Researcher: The target is dynein light chain roadblock-type 2 from Cyprinodon, possibly just one domain: MDGVEETLKRIESNASVAGTIVLNSEGVPIRSSFDSGTSSRYGREVSEITALARSAVRDLDPQNDLQLLCIRFNKREIIIGAENNCLLIVFKNLPE

The starting binder is a nanobody: EVQLVESGGGLVQAGGSLRLSCVASGIDVESAVIAWYRQPPGNERDWVATINVTLIKYADSVKGRFTVSRDNAKNTLYLQMNSLEPEDTATYYCWDFVHGIWGQGTLVTVSS

Here is the predicted structure of the unmutated complex.
């Protein structure tokens, strides 16, 4: 958790970051810049996509694991990374 | 349908103050992730401030002079602008992150 807190401080200092969500190992939001309903919905969706991405990576190289997932759409970007047994989800406004 | 409507813009002399309003419908401003942007004449839109559930962030150029606040009863976000300078002249927009919706904008002109 200490590493997550320091990482969040660094990330949230960036002007392009609209907010963050931290998911525990069970995919439950434990910290969020969003309301509880949005956090739960994003958490479920991100957990499902991340699980599929992990499966794909392990099919390509069974000795590896997914480190980072980036989803870019309509002037927004979602970056998903593992940090201390949590998933850290960063939501960004794209400059253009 | 989500809509944002800005108001409160106008002409003000340097050193003056204005308060802009962003009235929301279709979302609750209490829990929304909303940003203020501004577009100076002939230039790109610049980020001004963001409010989310946990914090409010400001661009360095406005920090200490501008303040964001919420009025949940009126479902309205405010941008209080103090110590206005001519470079603050711009059309000001609010933007909802979750839905990707811009308001129509309100013009602020700061004369020297």
């Amino acid at each position: 958790m200490d590493g997550v807190e320091e990482t969040l401080k660094r990330i949230e200092s960036n002007a392009s970051v609209a907010g963050t969500i931290v998911l525990n190992s069970e995919g439950v939001p434990i910290r969020s810049s969003f309301d509880s309903g949005t956090s739960s919905r994003y958490g479920r969706e991100v957990s499902e996509i991340t699980a599929l991405a992990r499966s794909a990576v392990r099919d390509l190289d069974p000795q590896n694991d997914l480190q980072l997932l980036c989803i870019r759409f309509n002037k927004r970007e979602i970056i998903i990374g593992a940090e201390n047994n949590c998933l850290l989800i960063v939501f960004k406004n794209l400059p253009e | 349908e989500v809509q944002l409507v800005e108001s409160g813009g106008g002409l003000v002399q340097a050193g003056g103050s204005l308060r802009l309003s962003c009235v929301a419908s279709g979302i609750d401003v209490e829990s929304a992730v909303i940003a203020w942007y501004r577009q100076p004449p002939g230039n790109e839109r610049d980020w001004v401030a963001t409010i989310n559930v946990t914090l409010i962030k400001y661009a360095d150029s406005v920090k200490g002079r501008f303040t964001v606040s919420r009025d949940n009863a009126k479902n309205t976000l405010y941008l209080q602008m103090n110590s206005l300078e001519p470079e603050d002249t711009a059309t000001y927009y609010c933007w909802d992150f979750v839905h990707g919706i811009w308001g129509q904008g309100t013009l602020v002109t700061v004369s020297s």

Where does it sit?

Modeller: Its CDR2 lies against the target's Glu12 to Ala18 stretch and Ser33. CDR1 meets target Ala18, Phe34 and Asp35, while CDR3 reaches target Arg76, Phe91 and Asn93. All structures and binding outcomes here are predicted, not measured. Numbering is sequential along each chain, rather than by an antibody scheme, and every mutation is in the binder.

Researcher: What does Phe97 to Trp do in CDR3?

Modeller: Phe97 rests against target Ala18, Phe34, Arg76, Phe91 and Asn93, and its backbone hydrogen-bonds to that arginine. The variant scores below the start. It has no reliable pose, so crowding by the larger ring is only a guess.

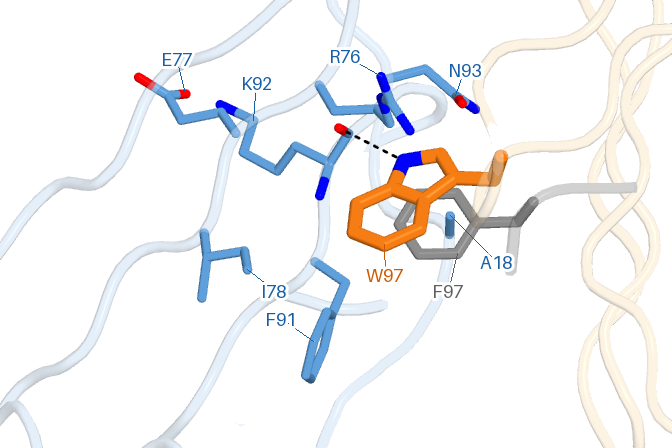
Phe97 to Trp near target Ala18, Arg76 and Phe91, with the old side chain gray, the new one orange and target residues blue. Dashes in these pictures mark polar contacts in a single prediction; only those that persist from model to model count as bonds in the text.

Researcher: And Ser31 to Phe in CDR1?

Modeller: Ser31 touches target Asp35. This is a large predicted loss, with no dependable placement. A bulky, greasy ring may be a poor neighbour for that carboxylate.

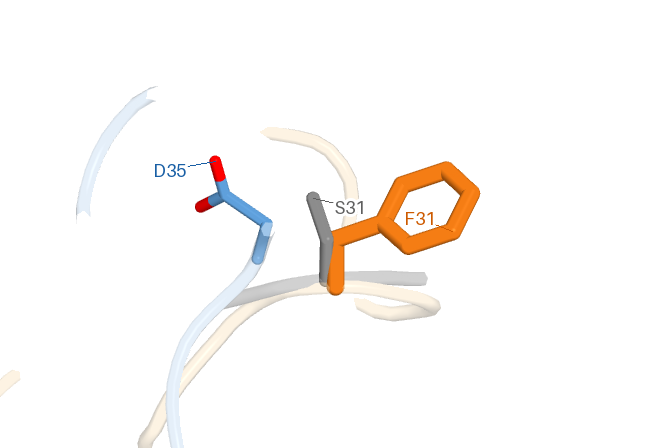
Ser31 to Phe beside target Asp35.

Researcher: What about Lys57 to Tyr in CDR2?

Modeller: Lys57 hydrogen-bonds to the target backbone at Glu12, Asn14 and Val17. The mutation is expected to reduce affinity sharply. The pose is uncertain, but tyrosine probably cannot replace an ammonium group that serves several carbonyls at once.

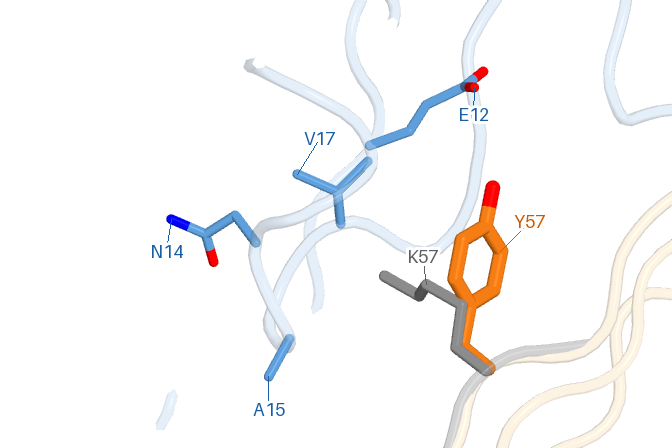
Lys57 to Tyr, overlaid on the earlier pose near target Glu12, Asn14 and Val17.

Researcher: Val33 to Asn, in CDR1?

Modeller: Val33 lies against target Ala18 and Phe34. This variant scores above the start and becomes the current lead. Asn33 still touches target Phe34 and hydrogen-bonds to the Ala18 backbone, which may outweigh a lost bond between binder Tyr37 and target Asn93.

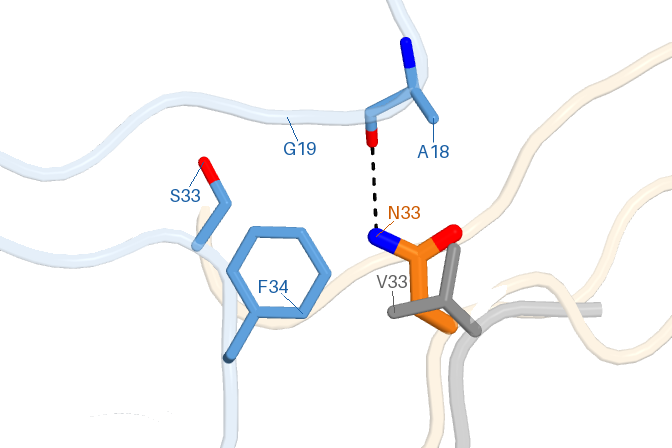
Val33 to Asn beside target Ala18 and Phe34.

Researcher: How about Asn52 to His, Phe97 to Asn and Gly100 to Ala together?

Modeller: Asn52, in CDR2, bonds to the target's Ala18 backbone and touches its Ser33. In CDR3, Phe97 meets the target's Phe34 and Phe91 patch, and Gly100 grazes its Arg76. The predicted loss is large, and the pose unresolved. Removing the aromatic ring could hurt, but no mutation can be blamed individually.

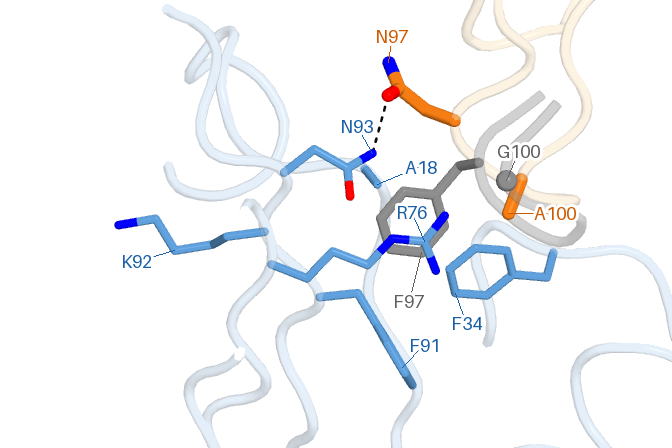
Phe97 to Asn and Gly100 to Ala near target Phe34, Arg76 and Phe91.

Researcher: What of Leu55 to Phe with Phe97 to Trp?

Modeller: Leu55, in CDR2, touches target Glu12, and Phe97 occupies that same patch. The pair is expected to enhance affinity, and both carry forward. Phe55 additionally reaches target Gly19, Trp97 keeps most of the old packing, and binder Thr54 now meets target Ser33. Tryptophan alone scored below the start, so either Phe55 compensates or the altered surroundings suit it better.

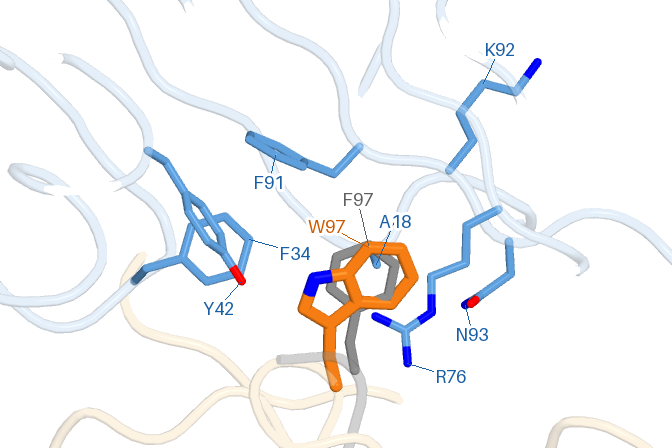
Phe97 to Trp among target Phe34, Tyr42, Arg76 and Phe91.

Researcher: And Val53 to Leu in CDR2?

Modeller: Val53 pairs backbone to backbone with target Ser33 and packs against it and Phe34. This brings a predicted gain and joins the current lead. Those contacts persist, and binder Thr54 picks up target Ser32, so the longer side chain may seat the loop better.

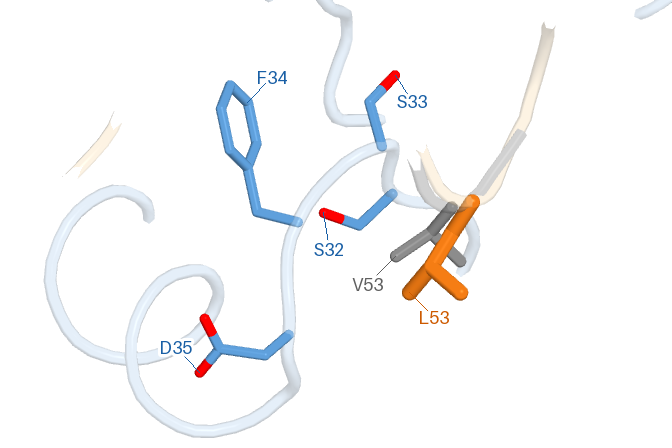
Val53 to Leu beside target Ser32, Ser33 and Phe34.

Researcher: What happens with Asn33 to Thr and His99 to Asn?

Modeller: Asn33 bonds to the target's Ala18 backbone and touches its Phe34, while His99, in CDR3, has no consistent partner. The variant scores far below the current lead. Thr33 touches both target residues without the bond, and Asn99 just brushes target Arg76. Binder Ser31 and Thr54 also lose target Asp35 and Ser32 respectively, which may add to the cost.

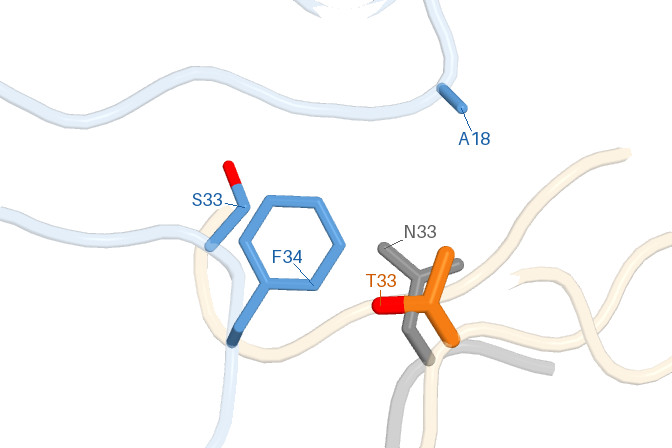
Asn33 to Thr near target Ala18, Ser33 and Phe34.

Researcher: And Asn33 to Thr alone?

Modeller: Starting from the same Asn33 contacts, it gives a predicted loss. Thr33 retains only target Phe34, and binder Thr54 again leaves target Ser32. The missing hydrogen bond plausibly matters in this setting, and the milder drop suggests that His99 to Asn added harm.

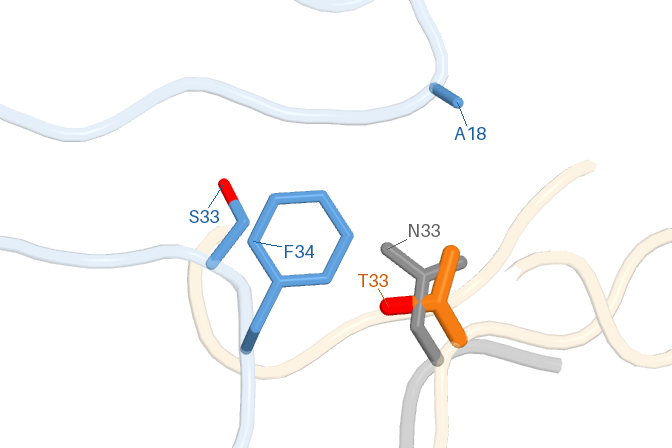
Asn33 to Thr beside target Ala18 and Phe34.

Researcher: How does Ser31 to Thr fare?

Modeller: Ser31 sits against target Asp35. The mutation is expected to reduce affinity. Thr31 keeps that contact, and binder Tyr37 and Trp95 gain hydrogen bonds to target Asn93, so the contacts do not explain the result.

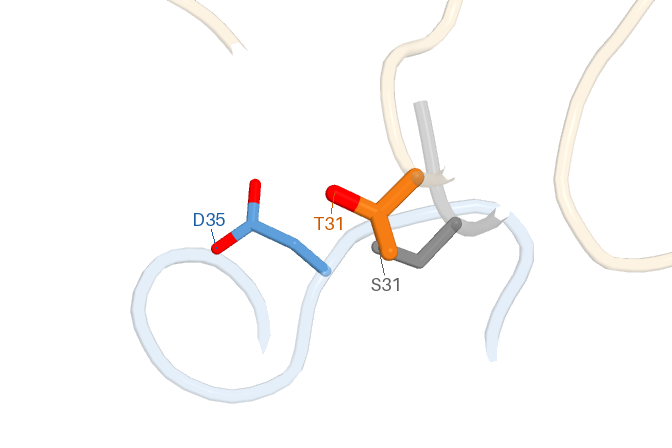
Ser31 to Thr beside target Asp35.

Researcher: Asn52 to Tyr?

Modeller: Asn52 holds the target's Ala18 backbone and leans on its Ser33. A large predicted loss follows, without a trustworthy pose. The ring probably cannot fit and bond where the compact amide does.

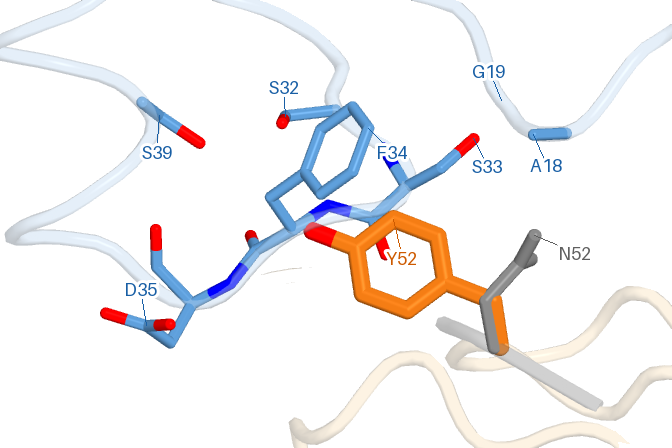
Asn52 to Tyr, overlaid on the earlier pose near target Ala18 and Ser33.

Researcher: What if Ser31 to Thr and Asn33 to Thr come with Gly100 to Asp?

Modeller: Ser31 meets target Asp35, Asn33 meets target Ala18 and Phe34, and Gly100 now has no stable contact. The combination scores above the current lead and replaces it. Thr31 keeps target Asp35, Thr33 keeps target Phe34, and Asp100 skims target Arg76. Binder Thr54 and Trp97 lose target Ser32 and Tyr42 respectively. Each threonine alone was a predicted loss, so attraction between aspartate and arginine may help, though the threonines could also cooperate.

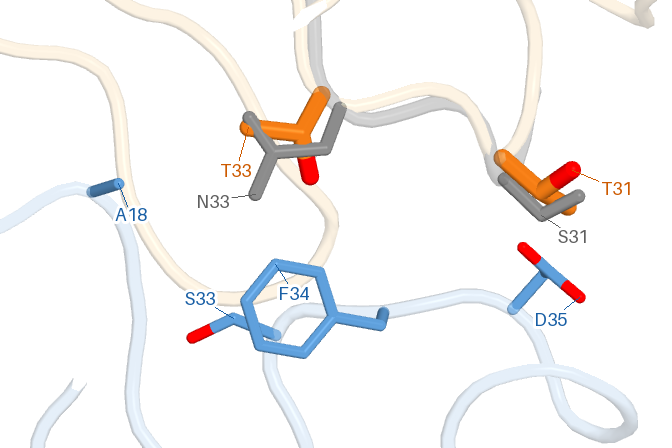
Ser31 to Thr and Asn33 to Thr near target Ala18, Phe34 and Asp35.

Researcher: And Asn52 to Lys with Asp100 to Glu?

Modeller: Asn52 still engages target Ala18 and Ser33, and Asp100 is just within reach of target Arg76. Affinity is expected to fall steeply, and no clear pose emerges. Losing the amide's bond to the backbone is a likely cause, although glutamate may contribute.

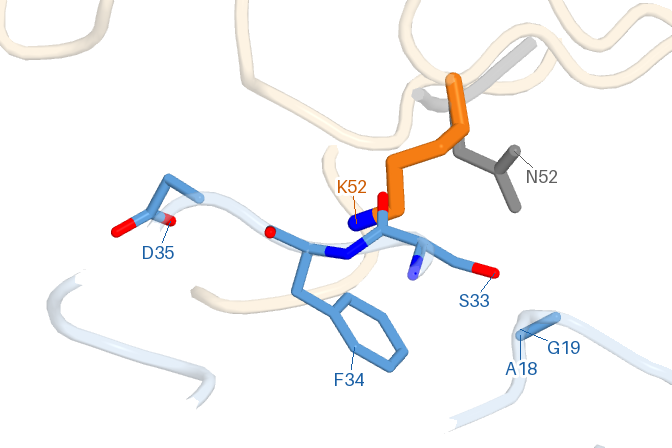
Asn52 to Lys, overlaid on the earlier pose near target Ala18 and Ser33.

Researcher: What about Glu30 to Ser with Trp97 to Phe?

Modeller: Glu30, in CDR1, makes no lasting contact. Trp97 covers the target's aromatic patch and hydrogen-bonds to its Arg76 and Asn93. The variant scores below the current lead. Ser30 stays unengaged, and Phe97 keeps the packing but lacks the bond to target Asn93. That may matter, despite binder Tyr37 bonding there instead and Asp100 forming a salt bridge with target Arg76. Neither mutation is isolated.

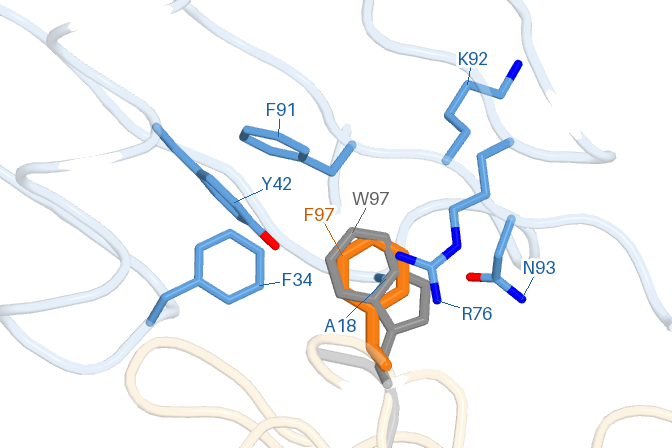
Trp97 to Phe among target Phe34, Arg76, Phe91 and Asn93.

Researcher: How do Asn52 to Ser, Leu53 to Gly and Lys57 to Leu fare together?

Modeller: All three original residues bond to the target's backbone, around its Ala18, Ser33 and Glu12 to Val17 stretch respectively. The predicted loss is large and the placement uncertain. Leucine cannot make lysine's side-chain bonds, and glycine offers little packing, so CDR2 probably loses several supports at once.

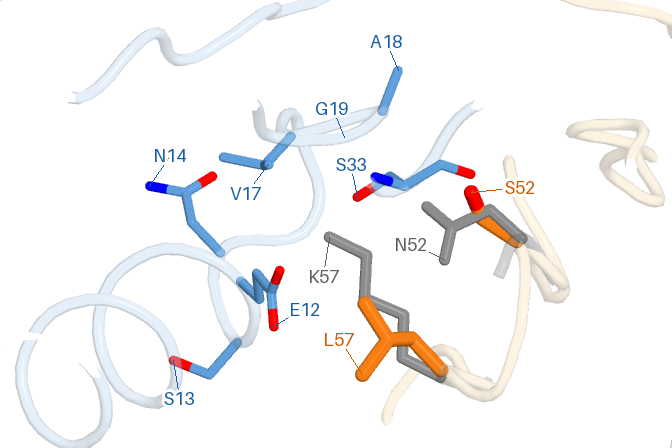
Lys57 to Leu and Asn52 to Ser, overlaid on the earlier pose near target Glu12, Asn14, Val17 and Ala18.

Researcher: And Leu53 to Phe with Trp97 to Pro?

Modeller: Leu53 lies along target Ser33 and Phe34, while Trp97 covers the aromatic patch and bonds through its backbone to target Arg76. This variant scores far below the current lead, with no convincing pose. Proline removes the broad ring and may distort CDR3, while phenylalanine may crowd CDR2.

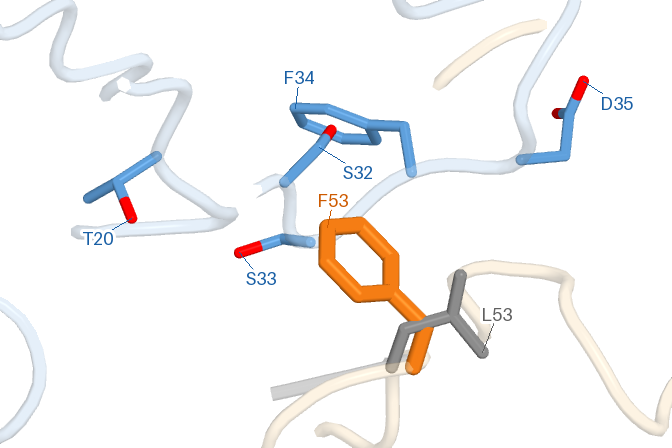
Leu53 to Phe, overlaid on the earlier pose near target Ser33 and Phe34.

Researcher: Which design is best overall?

Modeller: The one carrying Ser31 to Thr, Val33 to Thr, Val53 to Leu, Leu55 to Phe, Phe97 to Trp and Gly100 to Asp. It scores far above the start and has a confidently predicted interface: EVQLVESGGGLVQAGGSLRLSCVASGIDVETATIAWYRQPPGNERDWVATINLTFIKYADSVKGRFTVSRDNAKNTLYLQMNSLEPEDTATYYCWDWVHDIWGQGTLVTVSS

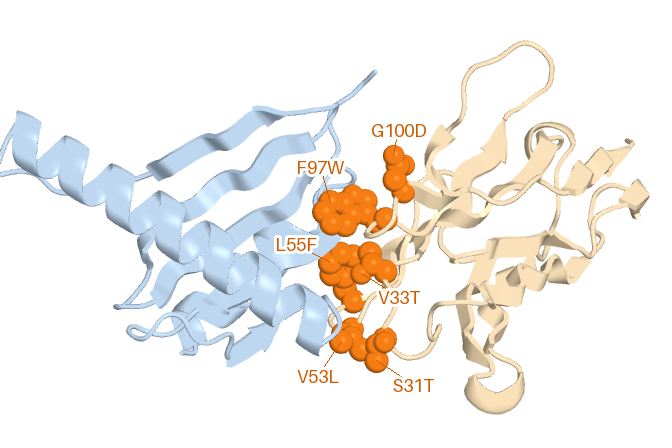
The final complex, with the target pale blue, the binder pale orange and side chains that differ from the start as orange spheres.

Researcher: What does this target want from a binder?

Modeller: The predictions favor a CDR2 that satisfies the target's exposed backbone, using a compact amide at binder position 52, lysine at 57 and leucine at 53, where the backbones pair. They also favor an aromatic ring at binder position 97 against target Ala18, Phe34 and Phe91. Binder Trp97 and Phe55 succeed as a pair, as do small polar residues at 31 and 33 alongside Asp100, so mutations that score poorly alone can still belong in a better combination.

They argue against a bulky ring at binder position 31 or 52, replacing Asn52 or Lys57, and removing the aromatic ring at 97, although that last warning rests on combined mutations.